A tryptophan, the only one in the target, lay on a strand at the heart of the binding site. The target was a DUF4926 domain-containing protein from Alphaproteobacteria, and the binder was a 118-residue nanobody. Every structure and binding outcome here was predicted, and none was measured.

Target sequence: MTERPVNEGERTATDAEGQMLREWDGVVLVRALKATAPGNCDAPPDEIPAGTRATAITLLDPERGLFDLECYLDAAGETYAFAHGVGADVRVVERIEDKKAVEI

Starting nanobody: EVQLVESGGGLVQPGRSLTLSCAASGFTVGTYHMGWYRQAPGKQRELVAAISIRGTYYADSVKGRFTISRDNAKNSIYLQMNSLRPEDTALYYCARLPARGFFGPIVWGQGTQVTVSS

Here is the predicted structure of the unmutated complex.
Amino acid sequence: MTERPVNEGERTATDAEGQMLREWDGVVLVRALKATAPGNCDAPPDEIPAGTRATAITLLDPERGLFDLECYLDAAGETYAFAHGVGADVRVVERIEDKKAVEI
Amino acid sequence: EVQLVESGGGLVQPGRSLTLSCAASGFTVGTYHMGWYRQAPGKQRELVAAISIRGTYYADSVKGRFTISRDNAKNSIYLQMNSLRPEDTALYYCARLPARGFFGPIVWGQGTQVTVSS
Repeated sequence: MTERPVNEGERTATDAEGQMLREWDGVVLVRALKATAPGNCDAPPDEIPAGTRATAITLLDPERGLFDLECYLDAAGETYAFAHGVGADVRVVERIEDKKAVEI
Repeated sequence: EVQLVESGGGLVQPGRSLTLSCAASGFTVGTYHMGWYRQAPGKQRELVAAISIRGTYYADSVKGRFTISRDNAKNSIYLQMNSLRPEDTALYYCARLPARGFFGPIVWGQGTQVTVSS
């Protein structure tokens, strides 16, 4: 299995589809990532699977484009754990500023 | 029953401060992303600030002036608004953002009016 390179132009945060990845973007994991912290889950899985929905909470290392990802372990998003990932690990599906009232 | 009740709005002079409060019931604020939105007359409602378990978000127009915070013991969130400007005049809403499924409804409070005017 090929390890992800850590030093090759990772100063930009671009997702797996070429979109800009920003703090607080809603994302979907495109590959499994190791859990780095349990969040509110006492026993998170060792790996958080591809397809998991997450929020890219904090850019931890701008040179690597490394984010802290708040990953949701159930459909309601009420159980979560954390992983570290770079843009190639995710696909941006929502910007936080695009959430708005659709009614009055 | 899920409810959000805002308070703390009012009329203030430019350069002054206000603290908005939002008391939640029917759910635990610490388990959701929570936010403050505002809506000026004739404009779309816009996100001002948000808070998660480990992070905060601020719109560029309020960075350095506004601070969102959470008090889990009181099941409440707050917006400290400093150095207020006339363009901050708006109806301010507390919001529970959807659980991280990305597609649930936003739960809104009733809003509290902030008017910044000399």

Numbering ran sequentially along each chain, not by an antibody scheme. At the start, the binder's H33, A50, S52 and Y57 gathered around that tryptophan, target W24. Binder H33 also hydrogen-bonded to target E70 and Y72, while binder R54 formed a salt bridge with target D68. All replacements were in the binder, and each design was built on and compared with the best so far, called the parent.

## Design 1: Y57→M

The model indicated that Y57→M greatly weakened the interface. In the parent, this CDR2 tyrosine rested against target W24 and I96. With methionine the binder could not be placed reliably, so any cost of trading a flat ring for a flexible chain could only be inferred.

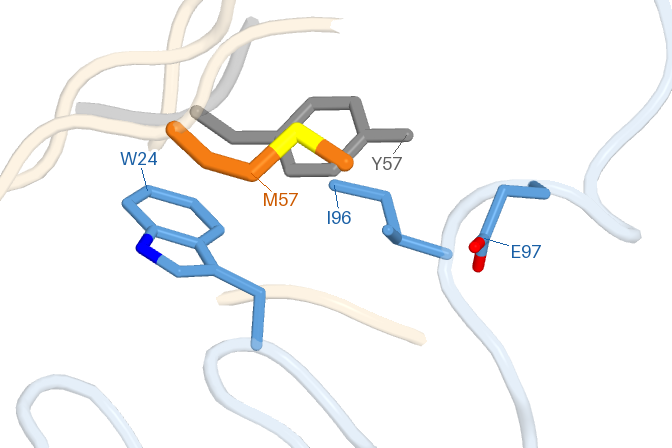
Y57→M, with the old side chain in gray, the new one in orange, and target W24, I96 and E97 in blue. Here and below, any dashes link polar atoms that lie close in one sampled model; some don't hold up in repeat predictions, and the text doesn't count them.

## Design 2: Y57→R

The verdict on Y57→R was likely much worse binding. A long, charged side chain replaced the ring that had covered target W24 and I96. No dependable arrangement of the complex emerged to show why arginine fared poorly in this background.

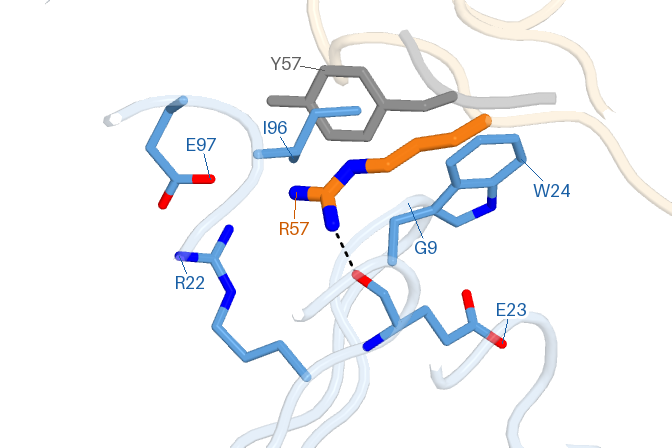
Y57→R near target E23, W24, I96 and E97.

## Design 3: Y57→V

Computed against the parent, Y57→V was strongly negative for binding. The binder's placement was again uncertain. Valine is hydrophobic, but was perhaps too short to span target W24 and I96 as tyrosine had.

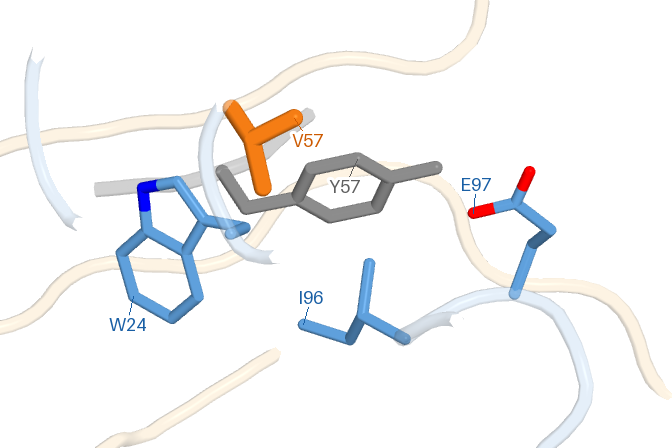
Y57→V beside target W24, I96 and E97.

## Design 4: G55→A

With G55→A, binding was likely to be comparable to the parent's. This CDR2 glycine had only grazed target W24 and I57, and the added methyl group settled against both. There was evidently room for it, but the extra contact brought no clear gain, and glycine was kept.

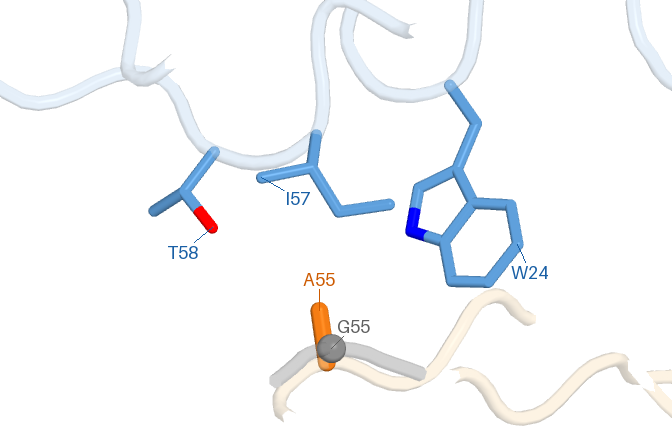
G55→A with target W24, I57 and T58.

## Design 5: L97→Y

The expected effect of L97→Y on affinity was detrimental. Leucine, at the start of CDR3, had lightly touched target I96 and K99. The larger tyrosine may have fitted poorly, although the complex was too uncertain to confirm this. The starting nanobody remained the parent.

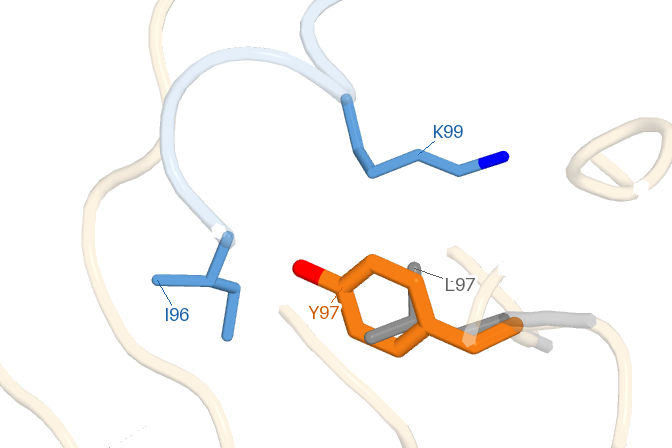
L97→Y near target I96 and K99.

## Design 6: R100→G

Carrying R100→G, the nanobody was predicted to bind better. The CDR3 arginine had merely brushed the target, including its positively charged R53 and K99. With glycine, the backbone hydrogen-bonded to target T55 and Y72, although binder F102 lost its packing on target V93 and E94. Removing a bulky cation from among like charges plausibly let the loop settle closer. This design became the parent.

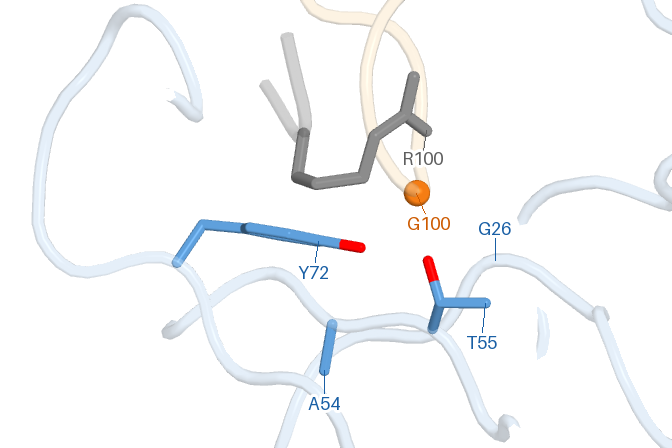
R100→G, with the old binder superimposed on the new pose, beside target G26, A54, T55 and Y72.

## Design 7: Y57→F

According to the model, Y57→F weakened the interface. Phenylalanine kept the packing on target W24 and I96 and also reached E97, but binder G100 lost its hydrogen bond to target T55. Since only a hydroxyl had been removed, a polar tip seemed useful here, though the tyrosine had shown no hydrogen bond to the target.

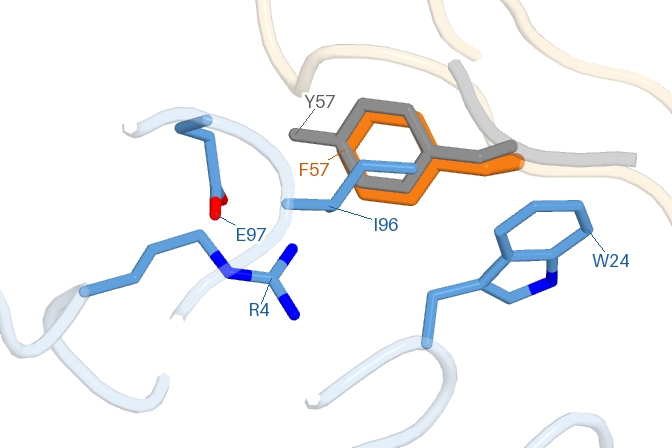
Y57→F among target R4, W24, I96 and E97.

## Design 8: S52→A/P98→G/A99→G/P105→D

In short, S52→A/P98→G/A99→G/P105→D likely meant worse binding. Binder position 52 still lay against target W24, and position 105 still had no lasting contact. In CDR3, positions 98 and 99 both lost backbone hydrogen bonds to target K99, and 99 drew away from target Y72. Two new glycines may have loosened the loop, but this design could not separate the four effects.

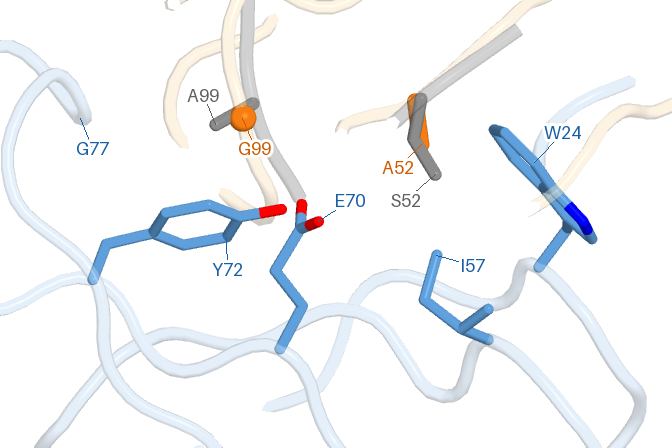
A99→G and S52→A with target W24, I57, E70, Y72 and G77.

## Design 9: L97→I

Set against the parent, L97→I was computed to be positive for binding. Leucine had only skimmed target I96, whereas isoleucine packed against target K99. Binder F102 also gained contact with target A76, and binder I106 with target K100. Isoleucine branches next to the backbone, which may have steadied CDR3 while offering a nonpolar surface to the lysine's hydrocarbon stem. It was carried forward alongside G100.

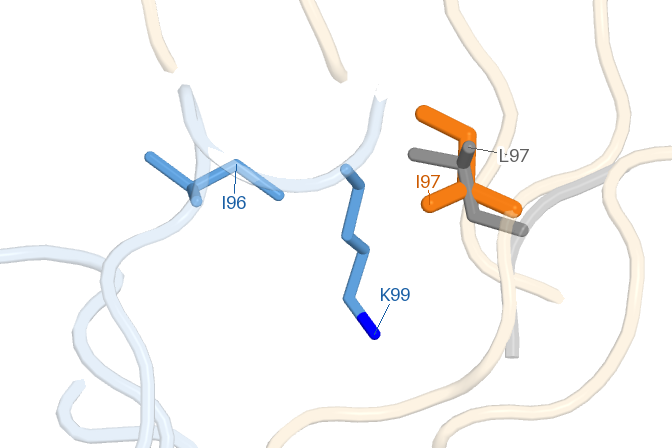
L97→I beside target I96 and K99.

## Design 10: A99→G

Once A99→G was made, binding was likely to be poorer. The backbone hydrogen bond to target K99 survived, but the packing on target Y72 disappeared with the methyl group. Contacts elsewhere shifted in both directions. Alanine probably contributed by touching the aromatic ring, by restraining the loop, or both.

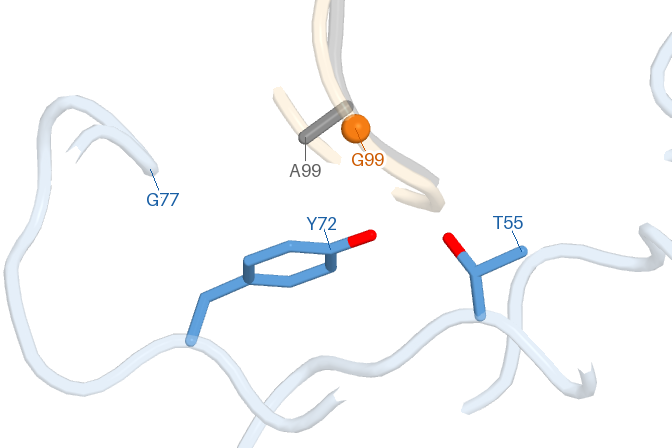
A99→G near target T55, Y72 and G77.

## Design 11: G30→S/I53→V/P98→D/A99→G

The predicted effect of G30→S/I53→V/P98→D/A99→G on affinity was severely detrimental. Binder S30 stayed at the fringe, and the shorter V53 kept target Y80 but lost F82. Binder positions 98 and 99 gave up their hydrogen bonds to target K99, and 99 retained only a glancing contact with target Y72. A99→G had been unfavorable alone, but the further loss could not be assigned to any one replacement.

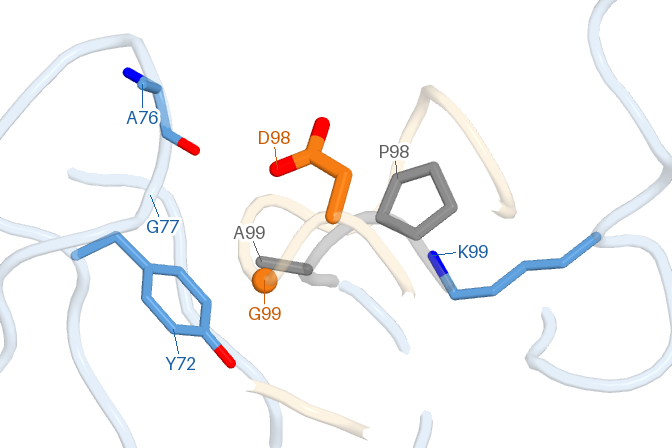
A99→G and P98→D with target Y72, A76, G77 and K99.

## Design 12: P98→G

With P98→G alone, the nanobody was greatly impaired in modelled binding. The proline's backbone had hydrogen-bonded to target K99, while glycine made no consistent contact. Binder A99 and G100 also lost their backbone bonds to target K99 and T55, respectively. Proline restricts backbone rotation, so it had probably held this whole stretch in register.

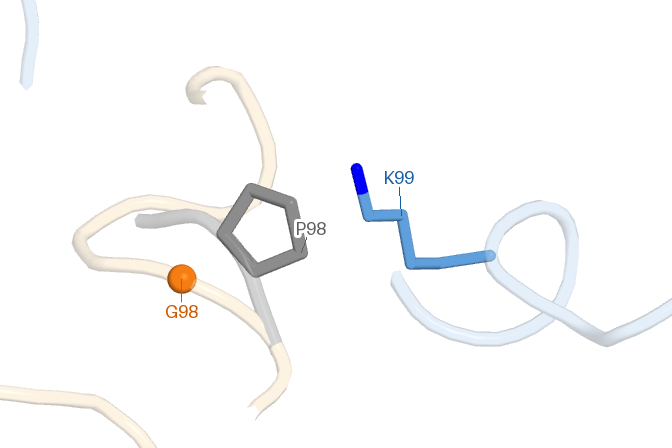
P98→G beside target K99.

## Design 13: S52→F

The model suggested that S52→F weakened the interface substantially. The small CDR2 serine had touched target W24, and phenylalanine reached target T55, I57 and I96 as well. However, binder H33 lost its packing on target W24 and T55, and binder A50 also parted from the tryptophan. The ring appeared to win its contacts by crowding out well-placed neighbors.

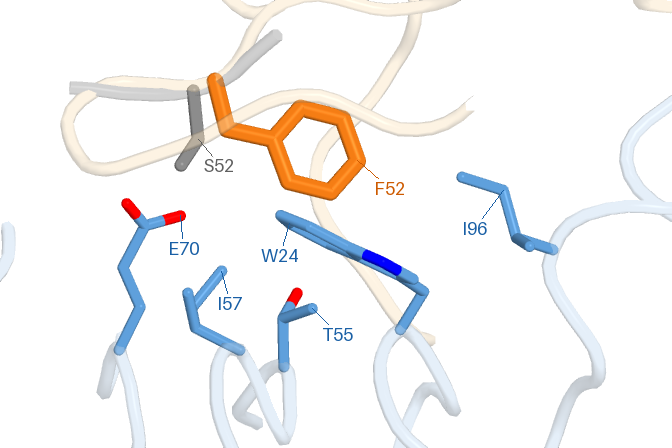
S52→F among target W24, T55, I57, E70 and I96.

## Design 14: S52→A/I53→A/Y57→R/G100→D

For S52→A/I53→A/Y57→R/G100→D, the forecast was better binding. Binder A52 stayed on target W24, and A53 kept target Y80 while losing F82. Binder R57 preserved the packing on target W24 and I96, adding a salt bridge to E97 and a hydrogen bond to the backbone of E23. Binder D100 exchanged a backbone bond to target T55 for a salt bridge with target R53 and packing on R53 and E94.

The new charge pairs offered a plausible explanation, though neither was isolated. Y57→R had fared badly alone in the starting nanobody, so its effect apparently depended on the surrounding sequence. All four replacements entered the parent.

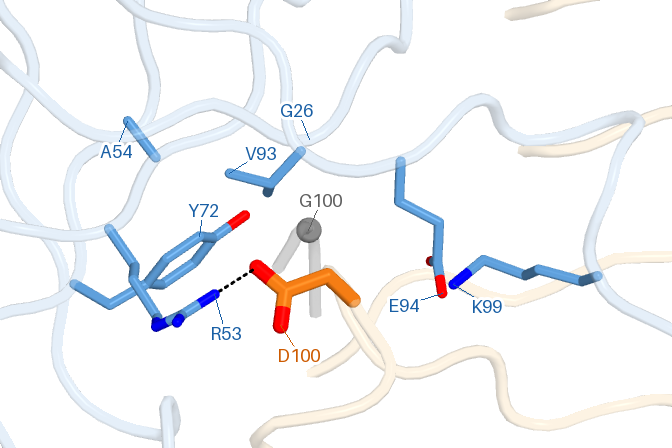
G100→D with target R53, Y72, V93, E94 and K99.

## Design 15: Y32→K/G55→P/F102→I/F103→W

Relative to the new parent, the computed outcome of Y32→K/G55→P/F102→I/F103→W was sharply negative. In CDR1, K32 made a salt bridge to target E78 in place of tyrosine's hydrogen bond and packing. Binder P55 met target I57, I102 stayed on target R53, and W103 lost that arginine while bonding to the backbone of target A75. Binder H33 lost its hydrogen bond to target Y72, and binder A53 left target Y80. These losses may have outweighed the gains, but no single cause could be identified.

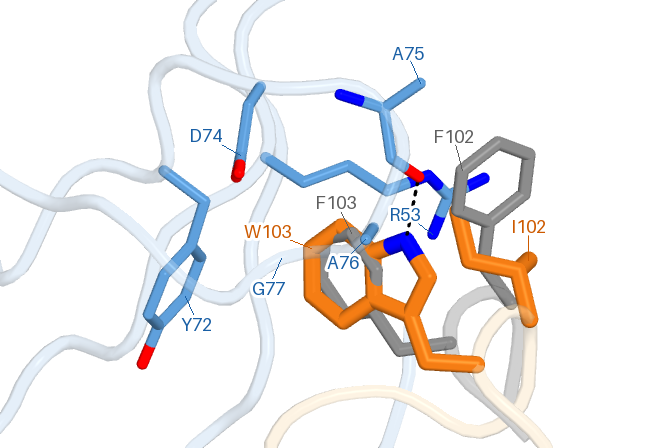
F103→W and F102→I near target R53, Y72, A75, A76 and G77.

## Design 16: I97→D

After I97→D, binding was likely to be far poorer. Aspartate formed a salt bridge with target K99, where isoleucine had packed, but binder D100 lost its packing on target R53 and E94. Taking a carboxylate out of water is costly, and the ion pair probably failed to make up for that and for the lost nonpolar support.

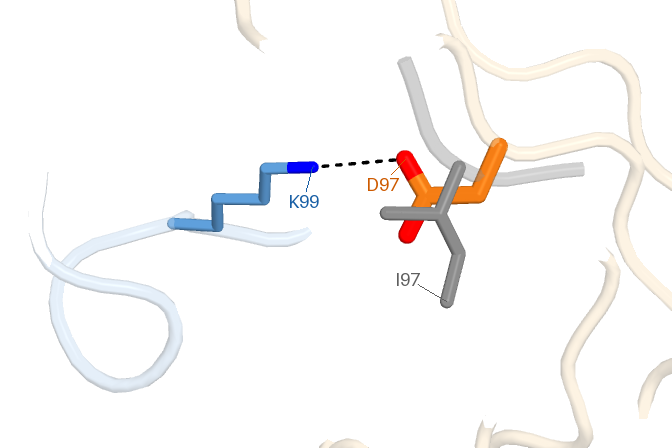
I97→D next to target K99.

## Design 17: G30→A

No appreciable effect on affinity was expected from G30→A. Glycine and alanine alike made only faint contact with target Y80, consistent with a CDR1 position at the rim of the site. The replacement was not retained.

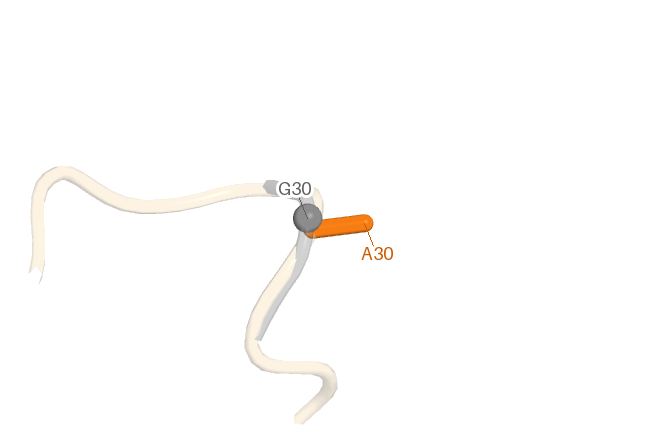
G30→A, with no target residue close enough to be drawn.

## Design 18: R54→H/G55→T/D100→Y/G101→R

Bearing R54→H/G55→T/D100→Y/G101→R, the nanobody was predicted to bind far less well than the parent. Binder H54 lost the salt bridge to target D68 and most contact with F82. Binder Y100 gave up the salt bridge to target R53, although it packed broadly and hydrogen-bonded to the backbones of target V27 and A54. Binder T55 leaned on target W24 and I57, and R101 added packing to its backbone bond with target E94. The lost charge pairs were a plausible, unproven cause.

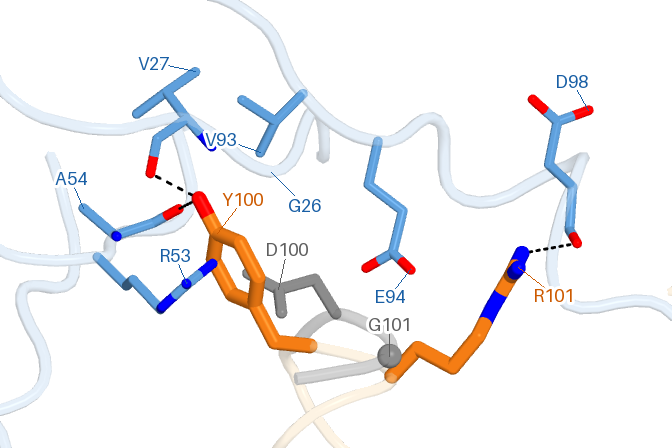
D100→Y and G101→R among target G26, V27, R53, A54, V93 and E94.

## What the target favored

Design 14 was the best overall, with far better predicted binding than the start. It carried S52→A/I53→A/Y57→R/L97→I/R100→D.

Final nanobody: EVQLVESGGGLVQPGRSLTLSCAASGFTVGTYHMGWYRQAPGKQRELVAAIAARGTRYADSVKGRFTISRDNAKNSIYLQMNSLRPEDTALYYCARIPADGFFGPIVWGQGTQVTVSS

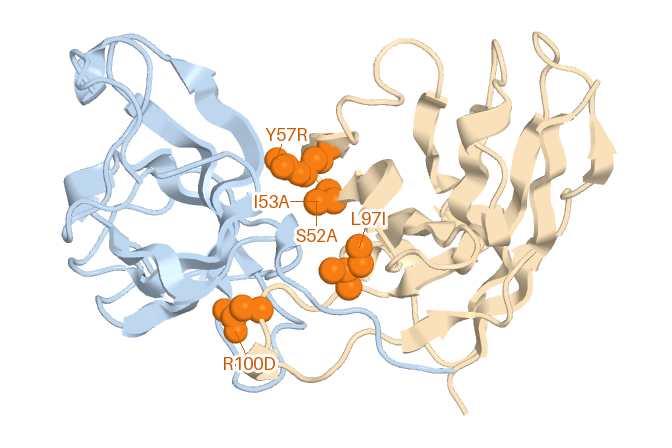
The final complex, with the target in pale blue, the binder in pale orange, and side chains that differ from the start as orange spheres.

The predictions favored a close fit around target W24, made by binder H33 and small side chains at 50 and 52. Position 57 did best with a long, polar-tipped residue covering target W24 and I96: tyrosine at first, and arginine only in combination with other replacements.

In CDR3, they favored a branched, nonpolar I97 and a rigid P98 against target K99, with the methyl group of A99 on target Y72. The best design also laid binder F102 and F103 against target R53, and paired binder R54, R57 and D100 with target D68, E97 and R53, respectively.

The predictions argued against a bulky ring at binder position 52, tyrosine or aspartate at 97, glycine at 98 or 99, and arginine at 100, while alanine at 30 or 55 made little difference. Above all, they favored keeping the fit around the tryptophan and the shape of CDR3 over gaining new contacts at their expense.